Side-chain changes in a nanobody modelled against a DUF7718 domain

A surface that mixes aromatic and charged side chains poses a chemical problem: covering the rings releases water favorably, but covering a charge is costly unless a polar partner replaces that water. The target here, a bacterial DUF7718 domain-containing protein, presented such a surface across helices, strands and loops. All structures were computed, and every statement about binding is a forecast from a modelled interface, not a measurement.

Target sequence: MRLQYETFVQDKWCAVVRYDNSHGYPHRDVLHPNGEEDKFPLRFADLNTFVLYAEQDMKDRWQWYKDRFLKEIKTP

Starting nanobody sequence: QVQLVETGGGLVQAGGSLRLSCAASGNTSGINPMGWYRQAPGKQRELVAAIFDNGVKDYADSVQGRFTISRDNAKNAVYLQMNSLTPEDTAVYFCNAQSIDDERGGKVDNYWGQGTQVTVSS

Numbering runs sequentially along each chain, not by an antibody scheme. The starting nanobody lay against target Phe44, Ala45 and Tyr53 through CDR2 and nearby framework, while CDR3 reached target Arg28, Phe40 and Trp64. Each variant was made from and compared with the reference, the best design up to that point. All mutations were in the nanobody.

Tyr59Trp, in CDR2, was less likely to bind, by the model. The tyrosine had only grazed target Ala45, yet with the larger indole no reliable complex emerged. So marginal a contact did not explain the result.

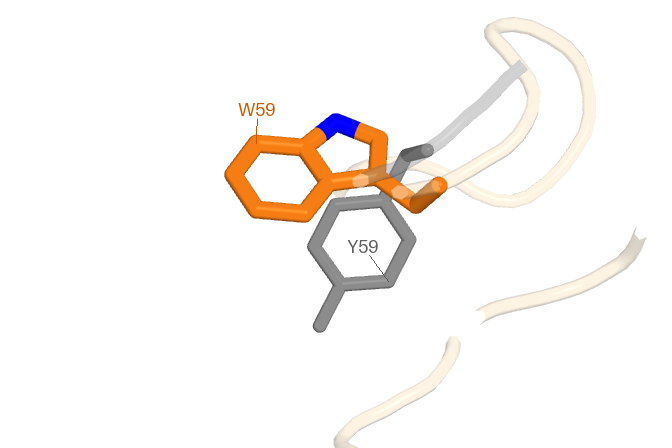
Tyr59Trp, with no target residue near enough to draw; close-ups show old side chains in gray, new ones in orange and target residues in blue. These views use one predicted model apiece and draw its polar contacts as dashes; the discussion ignores those that don't recur across predictions.

Asp102Phe with Val108Ile, both in CDR3, also lowered the predicted chance of binding. Asp102 had rested on target Trp64 and Val108 on target Phe40. Greasier side chains might seem suited to those rings, but the variant had no dependable placement, and neither mutation could be blamed alone.

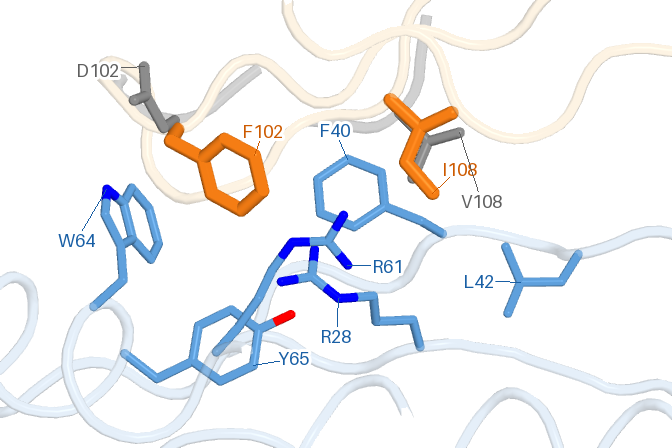
Asp102Phe and Val108Ile with target Arg28, Phe40, Leu42, Arg61, Trp64 and Tyr65.

Tyr59Lys in CDR2 and Gly105Ile in CDR3 together made binding less likely in the model. Tyr59 had skimmed target Ala45, and Gly105 target Val30, Asp38 and Phe40. The complex became uncertain, possibly through loss of the ring or of glycine's flexibility.

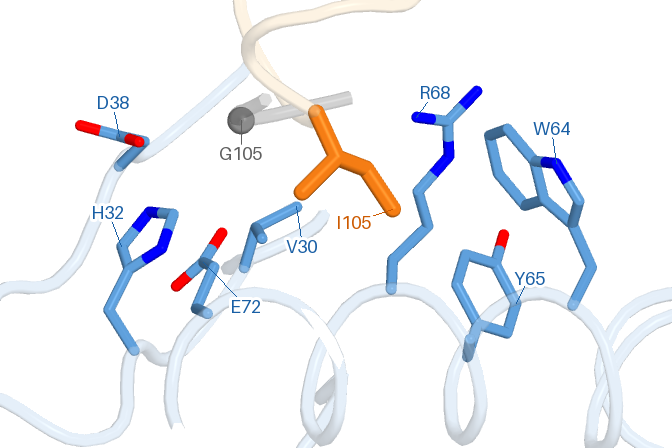
Gly105Ile with target Val30, His32, Asp38, Trp64, Tyr65, Arg68 and Glu72.

Ile100Asp, in CDR3, was far more likely to bind, by the model, and became the reference. Isoleucine had leaned on target Arg28 without answering its charge. Aspartate formed salt bridges with that strand residue and with Arg61 on a target helix, suggesting that this basic spot favored an anion. Elsewhere, nanobody Arg104 gained packing on target His32, while framework Tyr37 lost its packing on target Arg43.

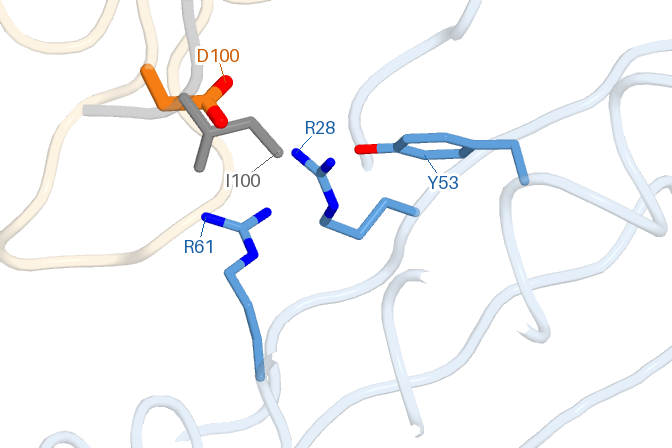
Ile100Asp with target Arg28, Tyr53 and Arg61.

With Asp58Glu in CDR2 and Asp102Asn in CDR3, predicted binding became far less likely. Asp58 had packed on target Phe44, Ala45 and Thr49, hydrogen bonding to Thr49 and to the backbone of Ala45 and Asp46. Asp102 had no stable partner in this reference. No convincing arrangement remained, plausibly because an extra methylene displaced the carboxylate from that network, although the mutations were not separated.

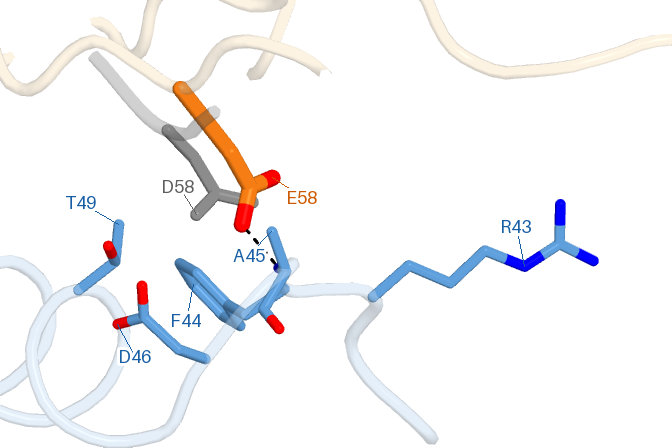
Asp58Glu with target Arg43, Phe44, Ala45, Asp46 and Thr49.

Asp100Leu left the nanobody far less likely to bind, by the model. Leucine packed on target Arg61 but could not replace the salt bridges to Arg28 and Arg61. Nanobody Asp58 also lost its hydrogen bond to target Thr49, and Arg104 its packing on target His32. Since leucine resembles aspartate in shape, charge appeared to be what mattered.

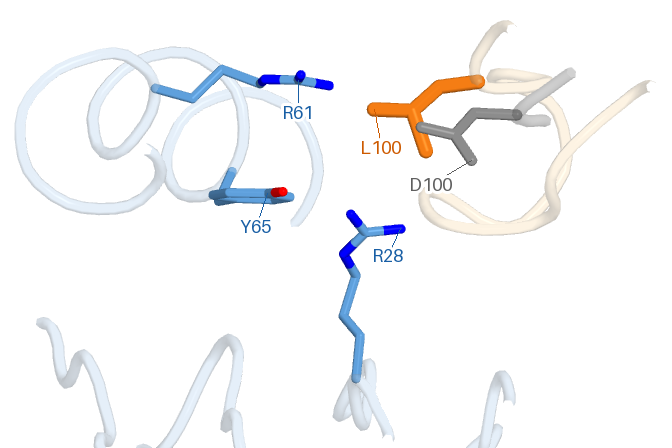
Asp100Leu with target Arg28, Arg61 and Tyr65.

Phe52Asn in CDR2, paired with Glu103Leu in CDR3, sharply reduced the modelled likelihood of binding. Phe52 had packed against target Phe44 and Tyr53, whereas Glu103 only brushed target Arg68. The variant could not be placed with confidence. Replacing a ring among rings with a small polar amide was the likelier cause.

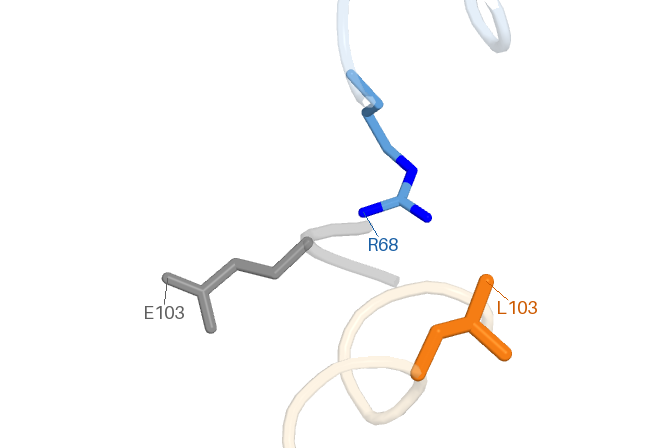
Glu103Leu with target Arg68, the variant laid onto the earlier design's pose.

Phe52Ile with Asp100Glu was less likely to bind, by the model. Ile52 retained target Tyr53 but lost Phe44. Glu100 kept both salt bridges and packed on target Arg61, but the longer side chain also approached the like charge of target Asp57. Nanobody Val56, Gly106 and Val108 gained contacts with target Leu52, Arg28 and Leu42, respectively, while Asn32 lost its hydrogen bond to target Tyr53 and Asn54 its packing on Tyr53 and Gln56. Either mutation could have been responsible.

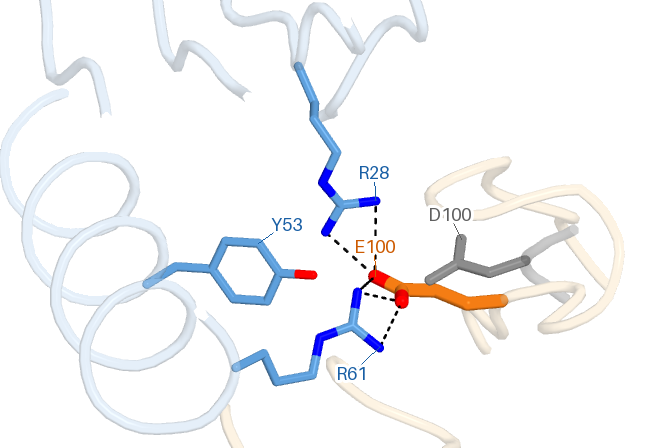
Asp100Glu with target Arg28, Tyr53 and Arg61.

The model judged Asn54Arg in CDR2 with Arg104Lys in CDR3 less likely to bind. Arg54 exchanged packing on target Tyr53 and Gln56 for packing and a salt bridge with target Asp60. Lys104 kept neither the arginine's contact with target His32 nor its salt bridge with Glu36, and nanobody Asp58 lost its bond to target Thr49. The new ion pair apparently did not repay these losses.

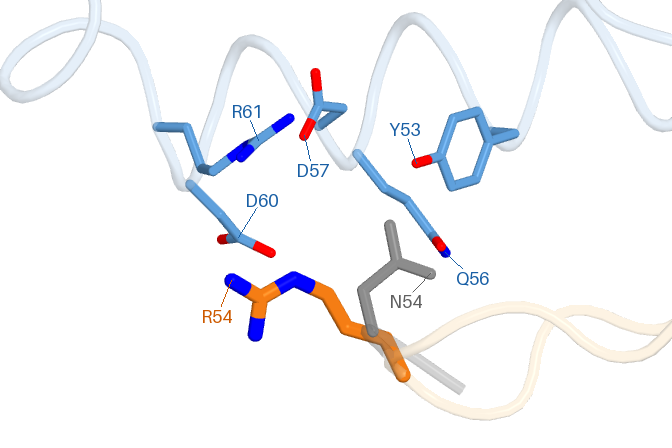
Asn54Arg with target Tyr53, Gln56, Asp57, Asp60 and Arg61.

Asn32Gly in CDR1, combined with Phe52Tyr, made binding far less likely, by the model. Both original residues had engaged target Tyr53, Asn32 by a hydrogen bond and Phe52 by packing that extended to Phe44. No trustworthy complex resulted. Glycine removed the bonding amide, and tyrosine's hydroxyl may have fitted poorly among the rings.

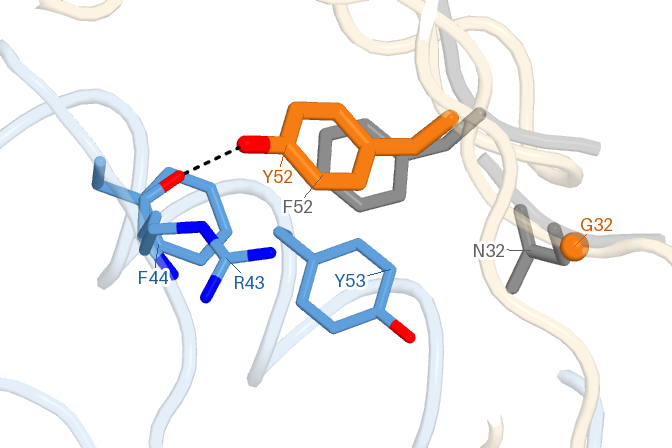
Phe52Tyr and Asn32Gly with target Arg43, Phe44 and Tyr53.

Lys107Gly, in CDR3, lowered the computed likelihood of binding. Lysine and glycine alike made only glancing contact with target Phe40. Nanobody Tyr37 regained packing on target Arg43, while Asn54 lost packing on target Tyr53. These shifts offered no clear explanation, though glycine may have loosened the loop.

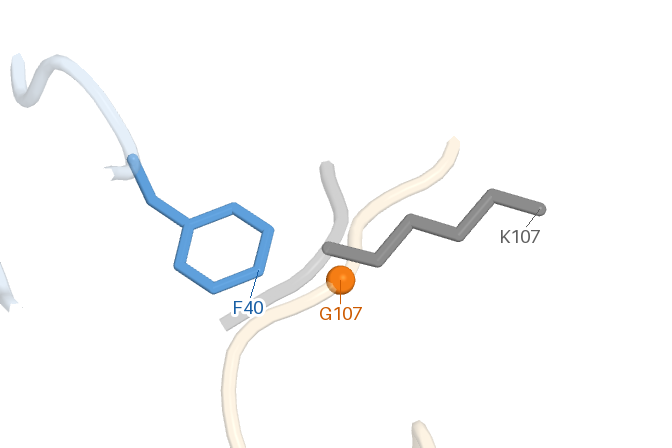
Lys107Gly with target Phe40.

Asp58Tyr with Glu103Lys was far less likely to bind in the model, which found no settled arrangement. A bulky phenol could hardly reproduce the hydrogen bonds of Asp58 to the target's Ala45–Asp46 backbone and Thr49. Lysine also put a positive charge where Glu103 had grazed target Arg68, so both mutations may have contributed.

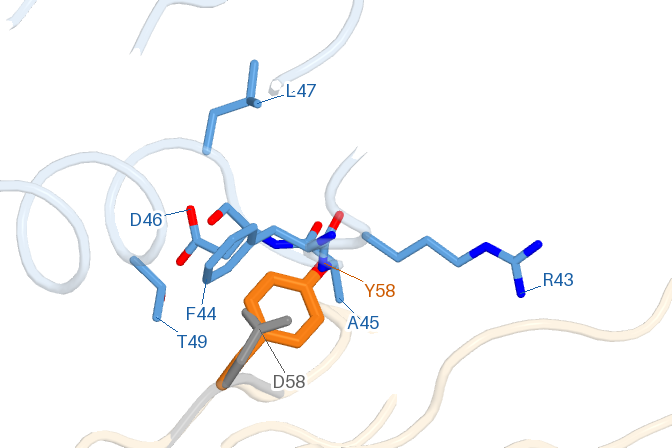
Asp58Tyr with target Arg43, Phe44, Ala45, Asp46, Leu47 and Thr49, the variant laid onto the earlier design's pose.

For Tyr59Glu with Arg104Tyr, the predicted chance of binding fell steeply. Tyr59 had lightly touched target Ala45 and Asp46, and Arg104 had packed on target His32 and paired with Glu36. The complex was no longer well defined. Placing an acid near Asp46 and removing a cation from Glu36 were both plausible penalties.

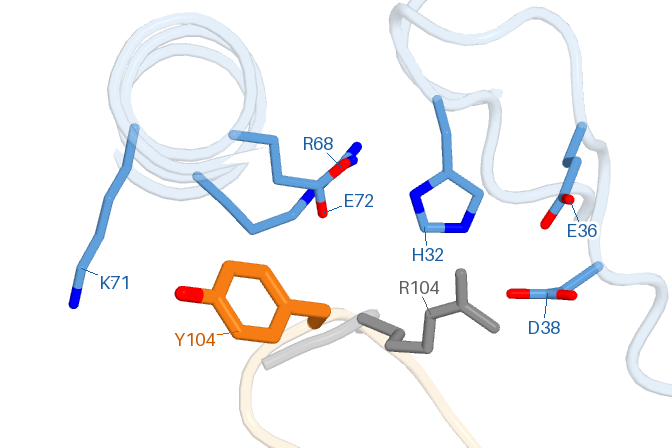
Arg104Tyr with target His32, Glu36, Asp38, Arg68, Lys71 and Glu72.

Asp102Phe with Gly105Arg was more likely to bind, by the model, and became the reference. Where Asp102 had lacked a steady partner, phenylalanine packed on target Arg28, Val30, Arg61, Trp64 and Tyr65. Gly105 had merely skimmed target Arg28 and Val30; arginine packed on target His32 and Asp38 and formed salt bridges with Glu36 and Asp38, while nanobody Arg104 left His32. A ring in an aromatic hollow and a cation on acidic strands both made chemical sense, but credit could not be divided. Phe102 had fared poorly alongside Val108Ile, before Asp100 was present, so its value probably depended on context.

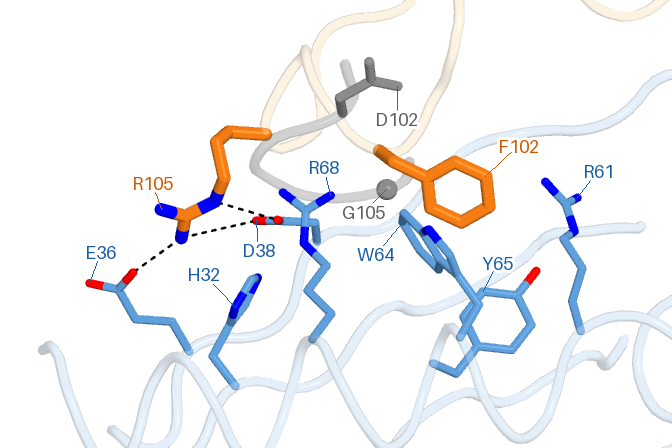
Asp102Phe and Gly105Arg with target His32, Glu36, Asp38, Arg61, Trp64, Tyr65 and Arg68, the old binder laid onto the new pose.

Asn32Asp with Phe52Asn proved far less likely to bind, by the model, and gave no credible complex. The pair altered the hydrogen-bonding partner of target Tyr53 and removed the ring lying against Tyr53 and Phe44. Both variants carrying Asn52 thus fared badly, although neither isolated it.

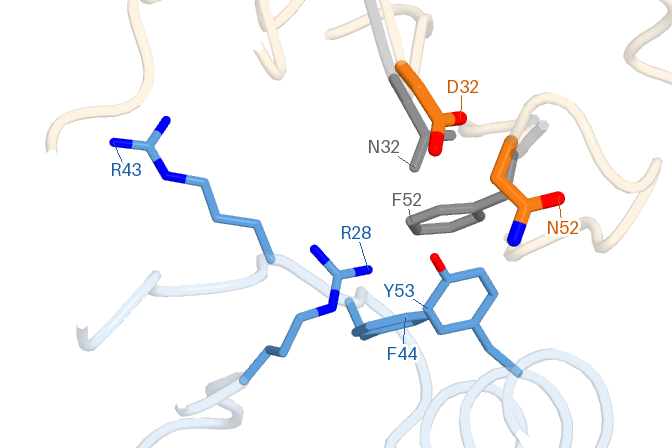
Phe52Asn and Asn32Asp with target Arg28, Arg43, Phe44 and Tyr53, the variant laid onto the earlier design's pose.

Asp58Gly and Arg105Tyr together cut the modelled likelihood of binding severely. Glycine removed the carboxylate that bonded to the target's Ala45–Asp46 backbone and Thr49, while tyrosine removed the charge paired with target Glu36 and Asp38. Losing polar anchors in both loops probably explained why the placement became uncertain.

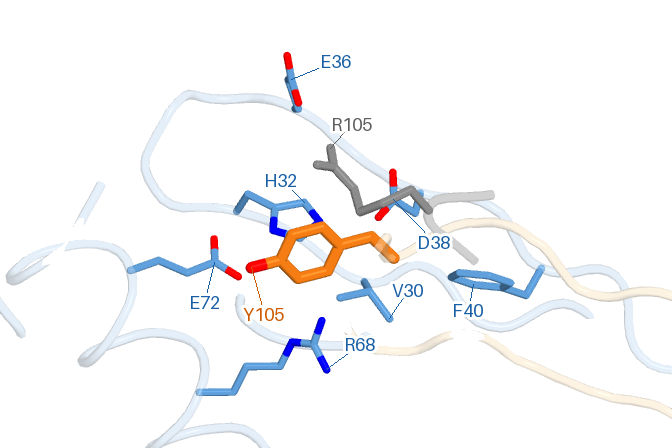
Arg105Tyr with target Val30, His32, Glu36, Asp38, Phe40, Arg68 and Glu72, the variant laid onto the earlier design's pose.

Phe52Thr with Val56Lys, both in CDR2, was far less likely to bind, by the model. Phe52 had covered target Phe44 and Tyr53, and Val56 had also packed on Tyr53. A small alcohol and a charged amine were presumably poor covers for these rings, and no reliable pose was found.

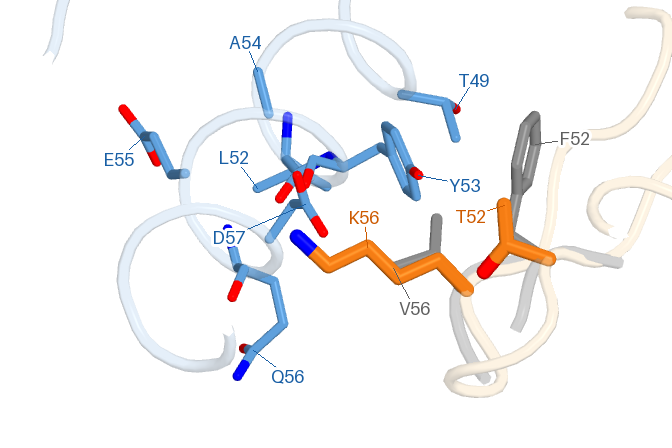
Val56Lys and Phe52Thr with target Thr49, Leu52, Tyr53, Ala54, Glu55, Gln56 and Asp57, the variant laid onto the earlier design's pose.

Lys107His with Asn110Asp, both in CDR3, made predicted binding more likely and was carried forward. His107 had no steady contact where lysine had brushed target Phe40. Asp110 turned a faint contact with target Arg43 into a salt bridge, and nanobody Tyr37 and Asn96 gained hydrogen bonds to the same arginine. Nanobody Glu103 gained packing on target Trp64, while Phe102 lost target Val30. The network around Arg43 was the most evident explanation, though Asp110 was not tested alone.

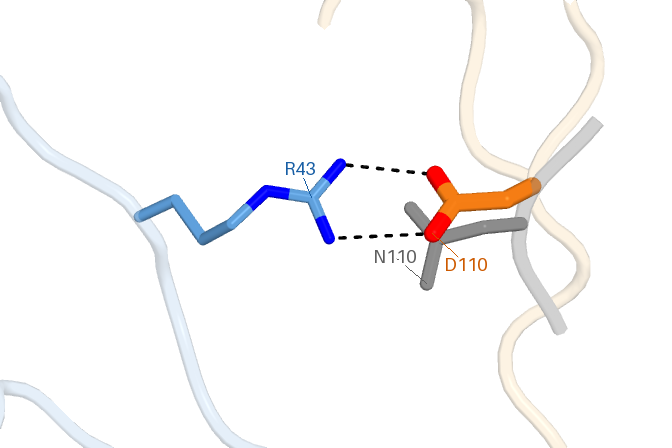
Asn110Asp with target Arg43.

This last variant was the best overall. It carried Ile100Asp, Asp102Phe, Gly105Arg, Lys107His and Asn110Asp, all in CDR3, had a confidently modelled interface, and was far more likely to bind than the starting nanobody, by the model.

Final nanobody sequence: QVQLVETGGGLVQAGGSLRLSCAASGNTSGINPMGWYRQAPGKQRELVAAIFDNGVKDYADSVQGRFTISRDNAKNAVYLQMNSLTPEDTAVYFCNAQSDDFERRGHVDDYWGQGTQVTVSS

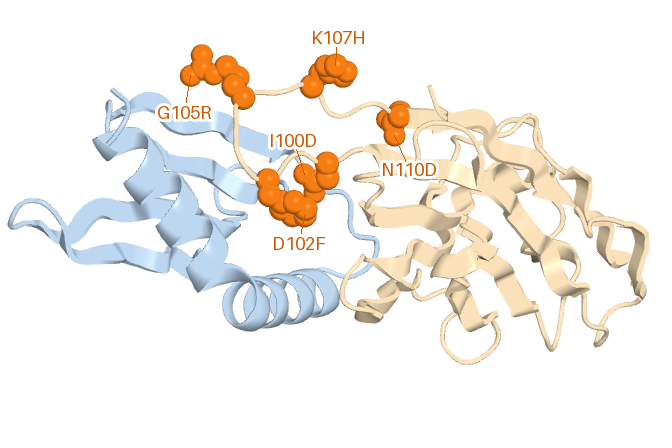
The whole final complex, with the target pale blue, the binder pale orange and side chains differing from the start as orange spheres.

The predictions favored a binder that met the target's charges with opposite ones and covered its rings with nonpolar groups. The clearest preference was for aspartate at nanobody position 100, beside target Arg28 and Arg61; in the final model it paired with Arg28, while nanobody Asp53 paired with Arg61. With support only from paired mutations, the predictions also favored Phe102 against target Trp64 and Tyr65, Arg105 against target Asp38, and Asp110 at target Arg43, aided by hydrogen bonds from nanobody Tyr37, Asn96 and Gln98.

They likewise favored keeping nanobody Phe52 on target Phe44 and Tyr53, the amide of Asn32 on Tyr53, and the short carboxylate of Asp58 at the target's Ala45–Asp46 backbone and Thr49. Every variant altering these positions fared worse, though always with a second mutation. Also disfavored were aliphatic residues at position 100, glycine at 107 and, despite its marginal contact, replacement of Tyr59.